The face of the UPF0033 domain-containing protein from Sulfuracidifex that this antibody Fv covers is a mixed one. Exposed valines sit on its strands, charged side chains of both signs surround them, and loops carrying acidic residues and a proline line the edge. The structures and binding effects described here are all computed, not measured, and could be mistaken.

The target, possibly one domain of a longer protein: MRSEVNLVGLCCSVPQLIVYSKVKKMKDNDVLEVVVERGSSQEQDVVMVIKKFGIDLVYSDEGDLRRYVIELPKARPRGLP

The starting antibody, heavy chain then light chain: VH: QVQLVESGGGLIQPGGSLRLSCAASGFDVSISHMSWVRQAPGKGLEWVSVITYRGSTNYADSVKGRFTISRDNSKNTLYLQMNSLRAEDTAVYYCARLMLKLALFNYWGQGTLVTVSS VL: QSALTQPPSASGSPGQSVTISCTGTSSDFGGSNSVSWYQQHPGKAPKLMIYEVSRRPSGVPDRFSGSKSGNTASLTVSGLQAEDEADYYCSSGDSSLLIFVFGGGTKLTVL

Residues are numbered sequentially along each chain. In the starting model, heavy CDR3 crosses the middle of the site, reaching target Asp56, Val58, Val69 and Glu71. Heavy CDR2 meets Asp28 and Pro73, while the light chain covers Arg2, Glu33 and the Val58 to Ser60 strand. This design is the first incumbent.

What happens when heavy Lys101 to Met is paired with light Ser58 to Gly? Lys101, in CDR3, packs against target Val31, and its backbone hydrogen-bonds to Glu71. Ser58, in light CDR2, packs on Tyr59, shares a backbone hydrogen bond with it, and also hydrogen-bonds to Asp61 and Arg66.

Prediction: the design is a better predicted binder and becomes the incumbent. Met101 keeps the backbone bond and now packs on Asn29, Val31 and Glu71, while Gly58 retains only its backbone bond to Tyr59. An uncharged, flexible side chain probably suits Val31 better than lysine, though the two substitutions were not separated.

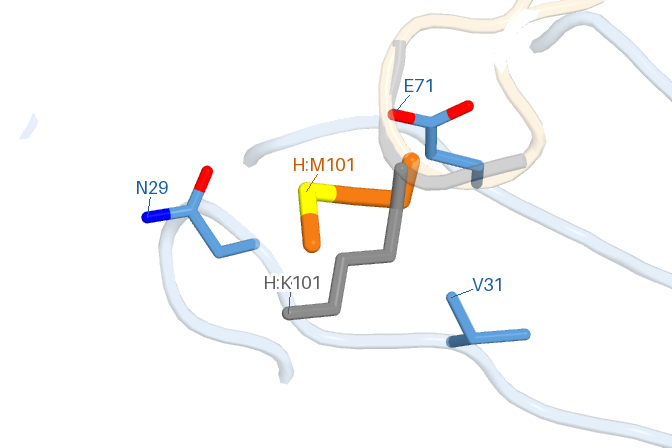
Heavy Lys101 to Met, with the old side chain in gray, the new one in orange and target Asn29, Val31 and Glu71 in blue. Each close-up shows one of several predicted models, with close polar atoms joined by dashes; the text goes by what most predictions agree on, which may be fewer bonds.

Can heavy Arg97 to Asn hold its place alongside light Gly58 to Arg? Arg97, in CDR3, packs on target Asp56 and forms a salt bridge with it. Gly58 offers Tyr59 only its backbone.

Prediction: this is a poorer predicted binder, and the incumbent stays. Asn97 still hydrogen-bonds to Asp56, but the salt bridge is gone. Arg58 packs on Tyr59 yet sits near target Arg66, a like charge. Either change could contribute to the loss.

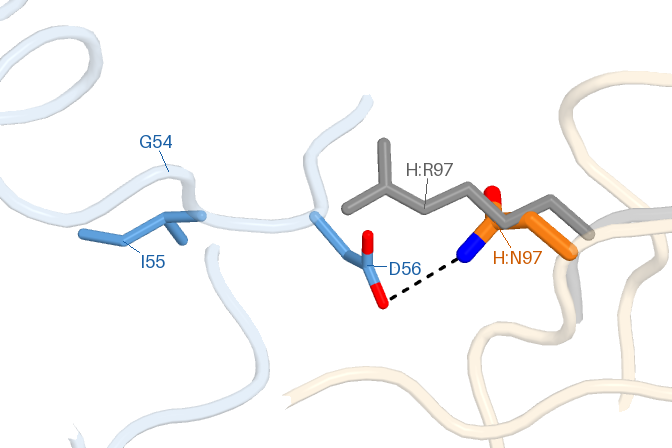
Heavy Arg97 to Asn, beside target Gly54, Ile55 and Asp56.

How much do two larger side chains at the center matter? This design carries heavy Leu102 to Ser and light Tyr51 to Ser. Leu102 packs on target Val31 and Val69; Tyr51, a framework residue, packs on Val58 and hydrogen-bonds to Ser60.

Prediction: predicted affinity is far lower, so the incumbent is kept. The model no longer settles on a trustworthy placement, leaving no new contacts to interpret. Two small, polar serines probably give the valines too little to pack against, but the pair cannot be split.

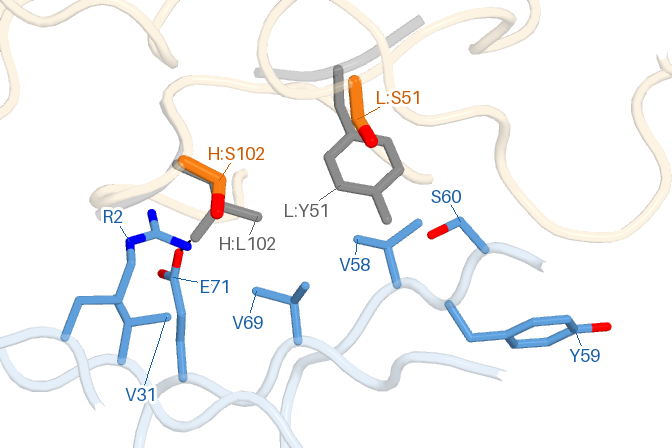
Heavy Leu102 to Ser and light Tyr51 to Ser, with target Arg2, Val31, Val58, Tyr59, Ser60, Val69 and Glu71.

Does the shape of a greasy side chain matter at heavy position 100? The only substitution is Leu100 to Ile, in CDR3, where the residue's listed contact is a hydrogen bond from its backbone to target Glu71.

Prediction: predicted affinity is about the same, and the incumbent remains. Ile100 makes the same backbone bond. Since the two side chains are similar in size and polarity, the level result is unsurprising.

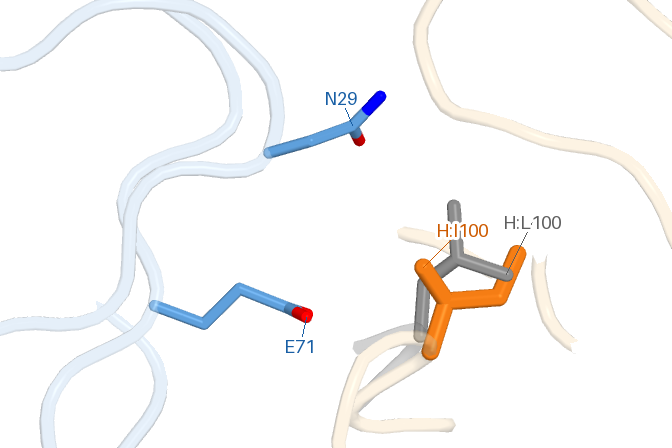
Heavy Leu100 to Ile, near target Asn29 and Glu71.

What does light Pro57 to Leu do? Pro57 lies in CDR2 and only grazes target Val58 and Tyr59.

Prediction: the design is a better predicted binder and takes over as the incumbent. Leu57 packs properly on Val58. As this is a single substitution, the gain belongs to it, and the likely reason is added hydrophobic contact.

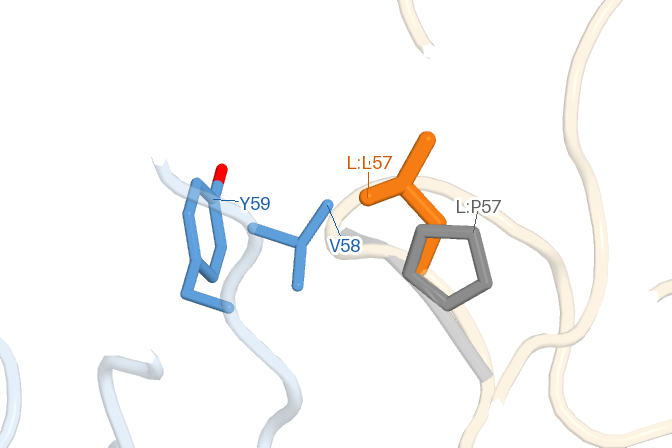
Light Pro57 to Leu, with target Val58 and Tyr59.

Can the interface take more charge? Four substitutions arrive together: heavy Tyr53 to Lys, heavy Leu100 to Asp, heavy Met101 to Lys and light Tyr51 to Phe. Tyr53, in CDR2, hydrogen-bonds to target Asp28 and packs on Asp28, Pro73 and Lys74. Leu100 and Met101 both make backbone bonds to Glu71, and Met101 also packs on Asn29, Val31 and Glu71. Tyr51 packs on Val58 and Tyr59 and hydrogen-bonds to Ser60.

Prediction: this is a far poorer predicted binder, and the incumbent holds. Yet most contacts survive: Lys53 bonds to the backbones of Asp28 and Leu72, Lys101 gains a bond to Asn29, and Phe51 packs well. The contact list doesn't explain the size of the fall; an acid at position 100, close to Glu71, is one plausible cost.

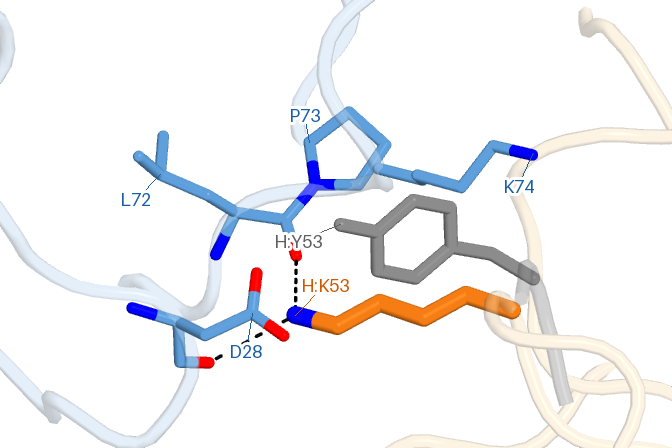
Heavy Tyr53 to Lys, beside target Asp28, Leu72, Pro73 and Lys74.

Is the hydroxyl of light Tyr51 needed? Tyr51 to Phe is now tested alone, removing the group that hydrogen-bonds to Ser60 while keeping the aromatic ring that packs on Val58 and Tyr59.

Prediction: predicted affinity barely moves, and the incumbent stays. Phe51 packs on Val58, Tyr59, Ser60 and Val69, and light Arg55 picks up a hydrogen bond to Ser60, while heavy Leu104 loses its packing on Val58. Extra hydrophobic contact may offset the lost polar one.

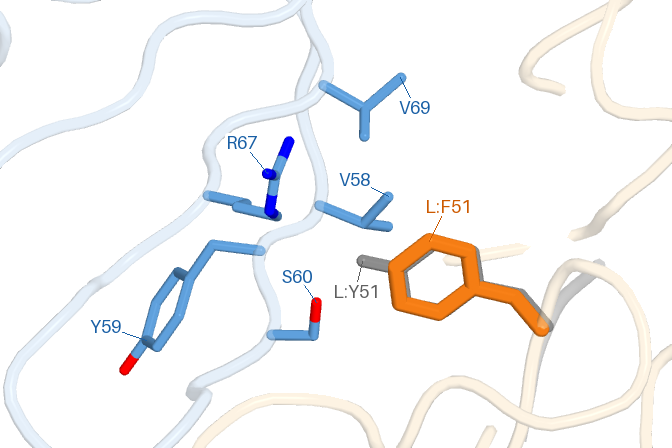
Light Tyr51 to Phe, with target Val58, Tyr59, Ser60, Arg67 and Val69.

What if light position 51 carries a positive charge instead? The design combines Tyr51 to Arg with light Gly58 to Thr. Tyr51 brings its ring and its Ser60 bonds; Gly58 brings its backbone bond to Tyr59.

Prediction: predicted affinity is far lower, and the incumbent is unchanged. Arg51 packs on Val58 and Val69 and still bonds to Ser60, but lies near target Arg2. Thr58 packs on Tyr59 and Asp61 and bonds to Asp61, while light Arg55 swaps its salt bridge with Glu33 for one with Glu62. Repulsion from Arg2 may contribute, though Thr58 could share the blame.

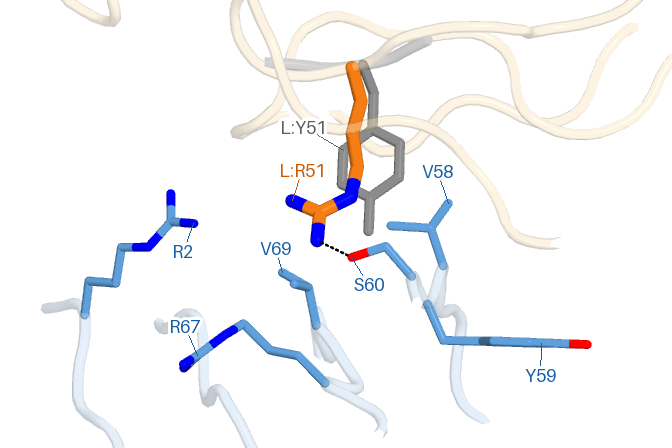
Light Tyr51 to Arg, with target Arg2, Val58, Tyr59, Ser60, Arg67 and Val69.

Can the positive charge facing Asp56 move to another position? Here heavy Arg97 to Tyr is joined by heavy Tyr107 to Arg, heavy Tyr53 to Asn and light Arg55 to Ser. Arg97 holds the Asp56 salt bridge, which Tyr107 only brushes. Tyr53 meets Asp28, Pro73 and Lys74, and Arg55 forms a salt bridge with Glu33 despite having Arg2 and Arg67 nearby.

Prediction: the design is a poorer predicted binder, and the incumbent stays. Arg107 does form a new salt bridge with Asp56, while Tyr97 hardly meets it. Asn53 keeps its bond to Asp28 and packs on Pro73. Ser55 cannot replace the charge pairing with Glu33, a likely cost, but four changes are tangled together.

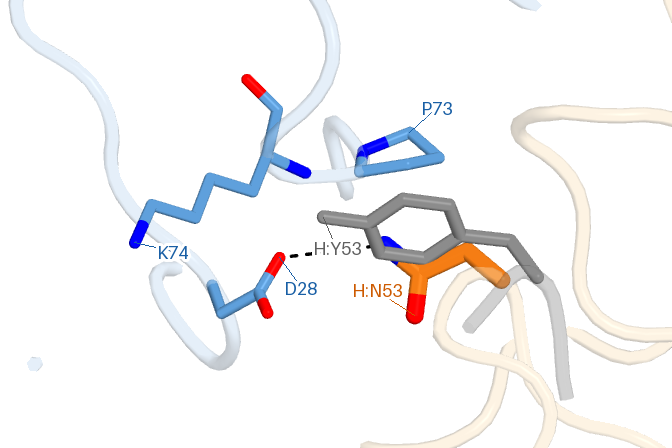
Heavy Tyr53 to Asn, beside target Asp28, Pro73 and Lys74.

Would an aromatic ring serve better at heavy position 99? Met99 to Phe is the lone substitution, in CDR3, where Met99 packs on target Asp56, Leu57, Val58 and Glu71.

Prediction: predicted affinity stays level, so the incumbent is retained. Phe99 gives up Val58 but reaches Val69 and Ile70. One hydrophobic contact appears to trade for another.

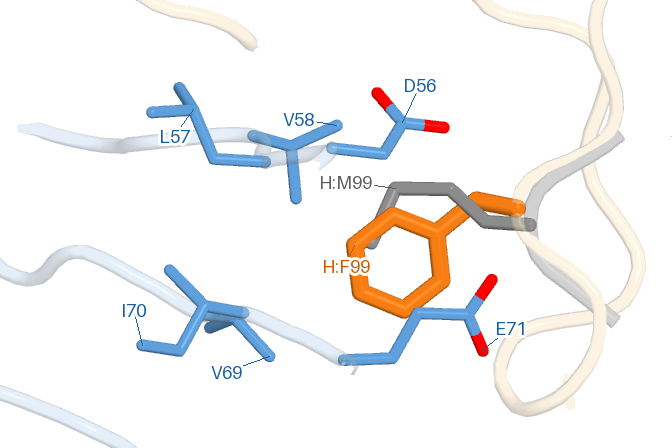
Heavy Met99 to Phe, with target Asp56, Leu57, Val58, Val69, Ile70 and Glu71.

Can the heavy chain absorb several changes of size at once? The set is Tyr53 to Asn, Leu100 to Val, Leu104 to Tyr and Asn106 to Tyr. Tyr53 sits over Asp28, Pro73 and Lys74; Leu100 makes its backbone bond to Glu71; Leu104 packs on Val58; Asn106 hydrogen-bonds to Asp56.

Prediction: this is a far poorer predicted binder, and the incumbent stands. No reliable placement emerges, so contacts cannot say which change matters. Two bulky tyrosines within CDR3 may be hard to accommodate.

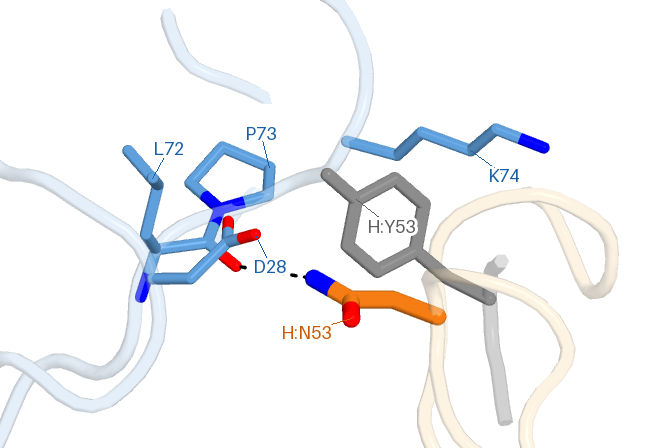
Heavy Tyr53 to Asn, with target Asp28, Leu72, Pro73 and Lys74.

What follows from trimming side chains on both chains? This design has heavy His33 to Thr, heavy Met101 to Val, light Leu57 to Ala and light Gly58 to Ser. His33, in CDR1, packs on Pro73; Met101 covers Asn29, Val31 and Glu71; Leu57 packs on Val58; Gly58 makes its backbone bond to Tyr59.

Prediction: predicted affinity falls far, and the incumbent remains. Val101 keeps its predecessor's contacts and Ser58 packs on and bonds to Tyr59, but Thr33 loses steady contact and Ala57 merely grazes Tyr59. Lost hydrophobic contact is a reasonable suspicion, without isolating a culprit.

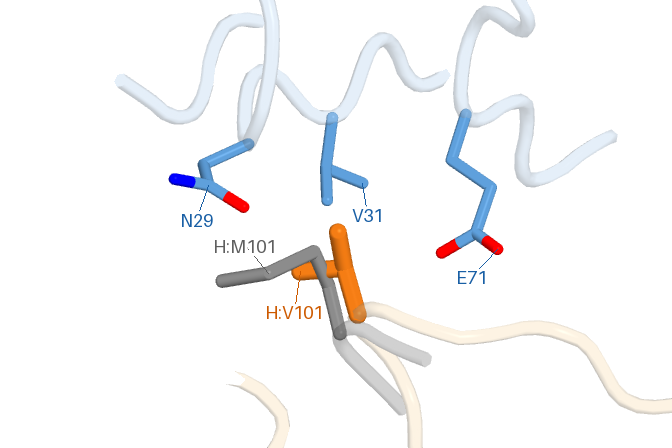
Heavy Met101 to Val, beside target Asn29, Val31 and Glu71.

Does light Arg56 matter when it scarcely meets the target? Arg56 to Tyr, in CDR2, is tested alone; the arginine only skims Tyr59 and Ser60.

Prediction: the design is a poorer predicted binder, and the incumbent stays. Tyr56 also skims Asp61, and neighboring Tyr51 gains packing on Val69 but loses its bond to the Ser60 backbone. These small shifts don't clearly explain the drop.

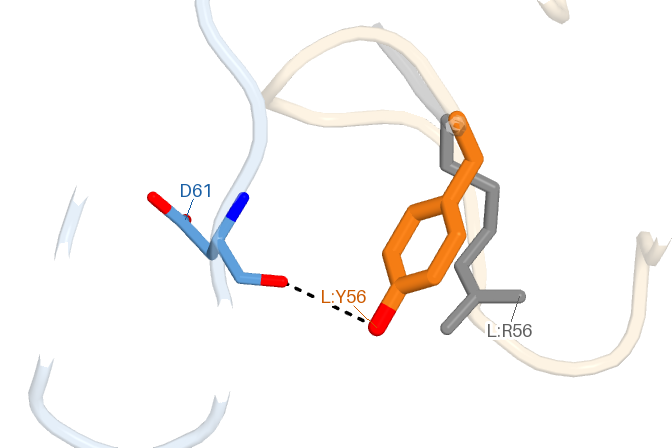
Light Arg56 to Tyr, near target Asp61.

Can the edges of the interface be rebuilt together? Four substitutions combine: heavy His33 to Tyr, heavy Tyr53 to Asn, heavy Asn106 to Ser and light Ser34 to Tyr. His33 packs on Pro73, Tyr53 meets Asp28, Pro73 and Lys74, Asn106 bonds to Asp56, and Ser34, in light CDR1, has no steady target contact.

Prediction: the design is a better predicted binder and becomes the incumbent. Tyr33 still packs on Pro73, Asn53 bonds to Asp28 and the Lys74 backbone, Ser106 bonds to and packs on Asp56, and Tyr34 gains a hydrogen bond to Arg2. The added polar contacts may help, but credit belongs to the group.

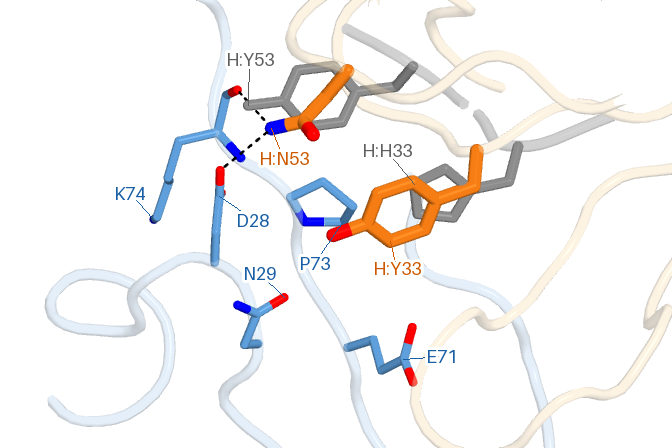
Heavy Tyr53 to Asn and heavy His33 to Tyr, with target Asp28, Asn29, Glu71, Pro73 and Lys74.

What if the core gets larger rings while the light chain turns acidic? The substitutions are heavy Met99 to Phe, heavy Leu102 to Phe, light Tyr51 to Asp and light Arg55 to Glu. Met99 packs on Asp56, Val58, Val69 and Glu71; Leu102 packs on Val69 and makes a backbone bond to Glu71. Tyr51 covers Val58, Tyr59 and Val69 and bonds to Ser60, while Arg55 pairs with Glu33.

Prediction: predicted affinity is far lower, and the incumbent is kept. The model gives no dependable placement. Replacing Arg55 with an acid would set like charges against Glu33, a probable penalty, but the other changes may matter as much.

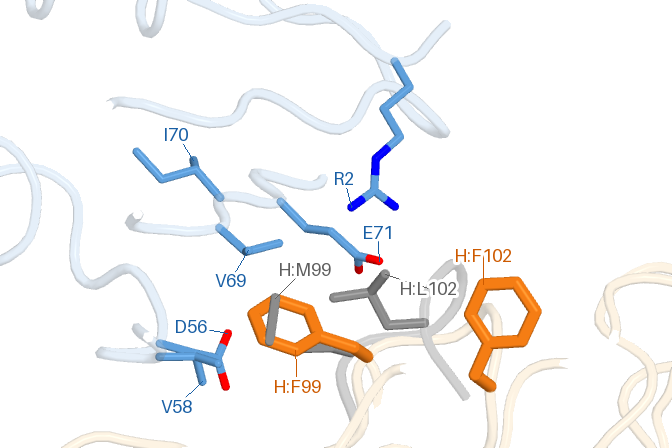
Heavy Met99 to Phe and heavy Leu102 to Phe, the variant laid onto the earlier design's pose, with target Arg2, Asp56, Val58, Val69, Ile70 and Glu71.

Is heavy Arg97 valuable for its charge or its bulk? Arg97 to Phe, alone, keeps a large side chain but removes the charge. The arginine packs on and forms a salt bridge with Asp56, and it bonds to the Gly54 backbone.

Prediction: this is a poorer predicted binder, and the incumbent stays. Phe97 still packs on Asp56, but the salt bridge and the Gly54 bond disappear, as do nearby contacts from Met99, Ser106 and Tyr107. Lost charge pairing is the likeliest reason.

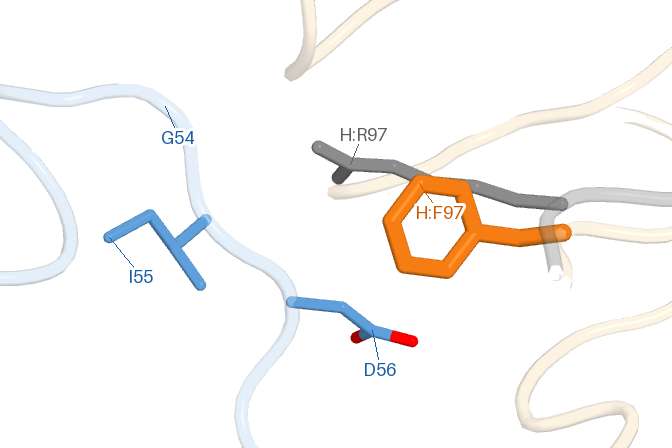
Heavy Arg97 to Phe, beside target Gly54, Ile55 and Asp56.

The overall best is therefore the design with heavy Tyr33, Asn53, Met101 and Ser106 and light Tyr34, Leu57 and Gly58. It is a far better predicted binder than the starting antibody.

The final antibody, heavy chain then light chain: VH: QVQLVESGGGLIQPGGSLRLSCAASGFDVSISYMSWVRQAPGKGLEWVSVITNRGSTNYADSVKGRFTISRDNSKNTLYLQMNSLRAEDTAVYYCARLMLMLALFSYWGQGTLVTVSS VL: QSALTQPPSASGSPGQSVTISCTGTSSDFGGSNYVSWYQQHPGKAPKLMIYEVSRRLGGVPDRFSGSKSGNTASLTVSGLQAEDEADYYCSSGDSSLLIFVFGGGTKLTVL

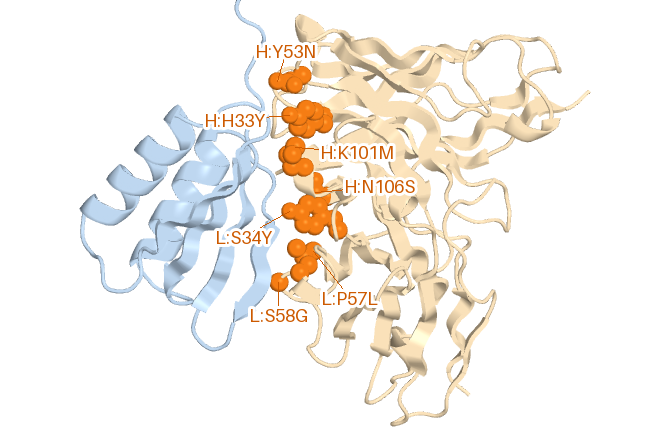
The whole final complex, with the target in pale blue, the binder in pale orange and the side chains that differ from the start as orange spheres.

What does this target want from a binder? The predictions favor a positive charge facing Asp56: arginine at heavy 97 does this, and replacing it alone with phenylalanine costs predicted affinity. They also favor hydrophobic cover for the valine strands. Leucine at light 57 helps on its own, an aromatic residue at light 51 works with or without its hydroxyl, and methionine and phenylalanine are interchangeable at heavy 99 when tested alone. At heavy 100, leucine and isoleucine perform alike. Leucine at heavy 102 looks worth keeping, though both replacements came in groups.

Other lessons are softer. Methionine at heavy 101 and glycine at light 58 entered together, as did the changes at heavy 33, 53 and 106 and light 34, so each set is best treated as a package. Arginine at light 55 suits Glu33, although its replacements were never tested alone, and arginine at light 56 is worth keeping for reasons the contacts don't show. The predictions advise against serine, arginine or aspartate at light 51, and against adding positive charge near Arg2 and Arg66 or acids near Glu33 and Glu71, with the caution that those designs all carried other changes too.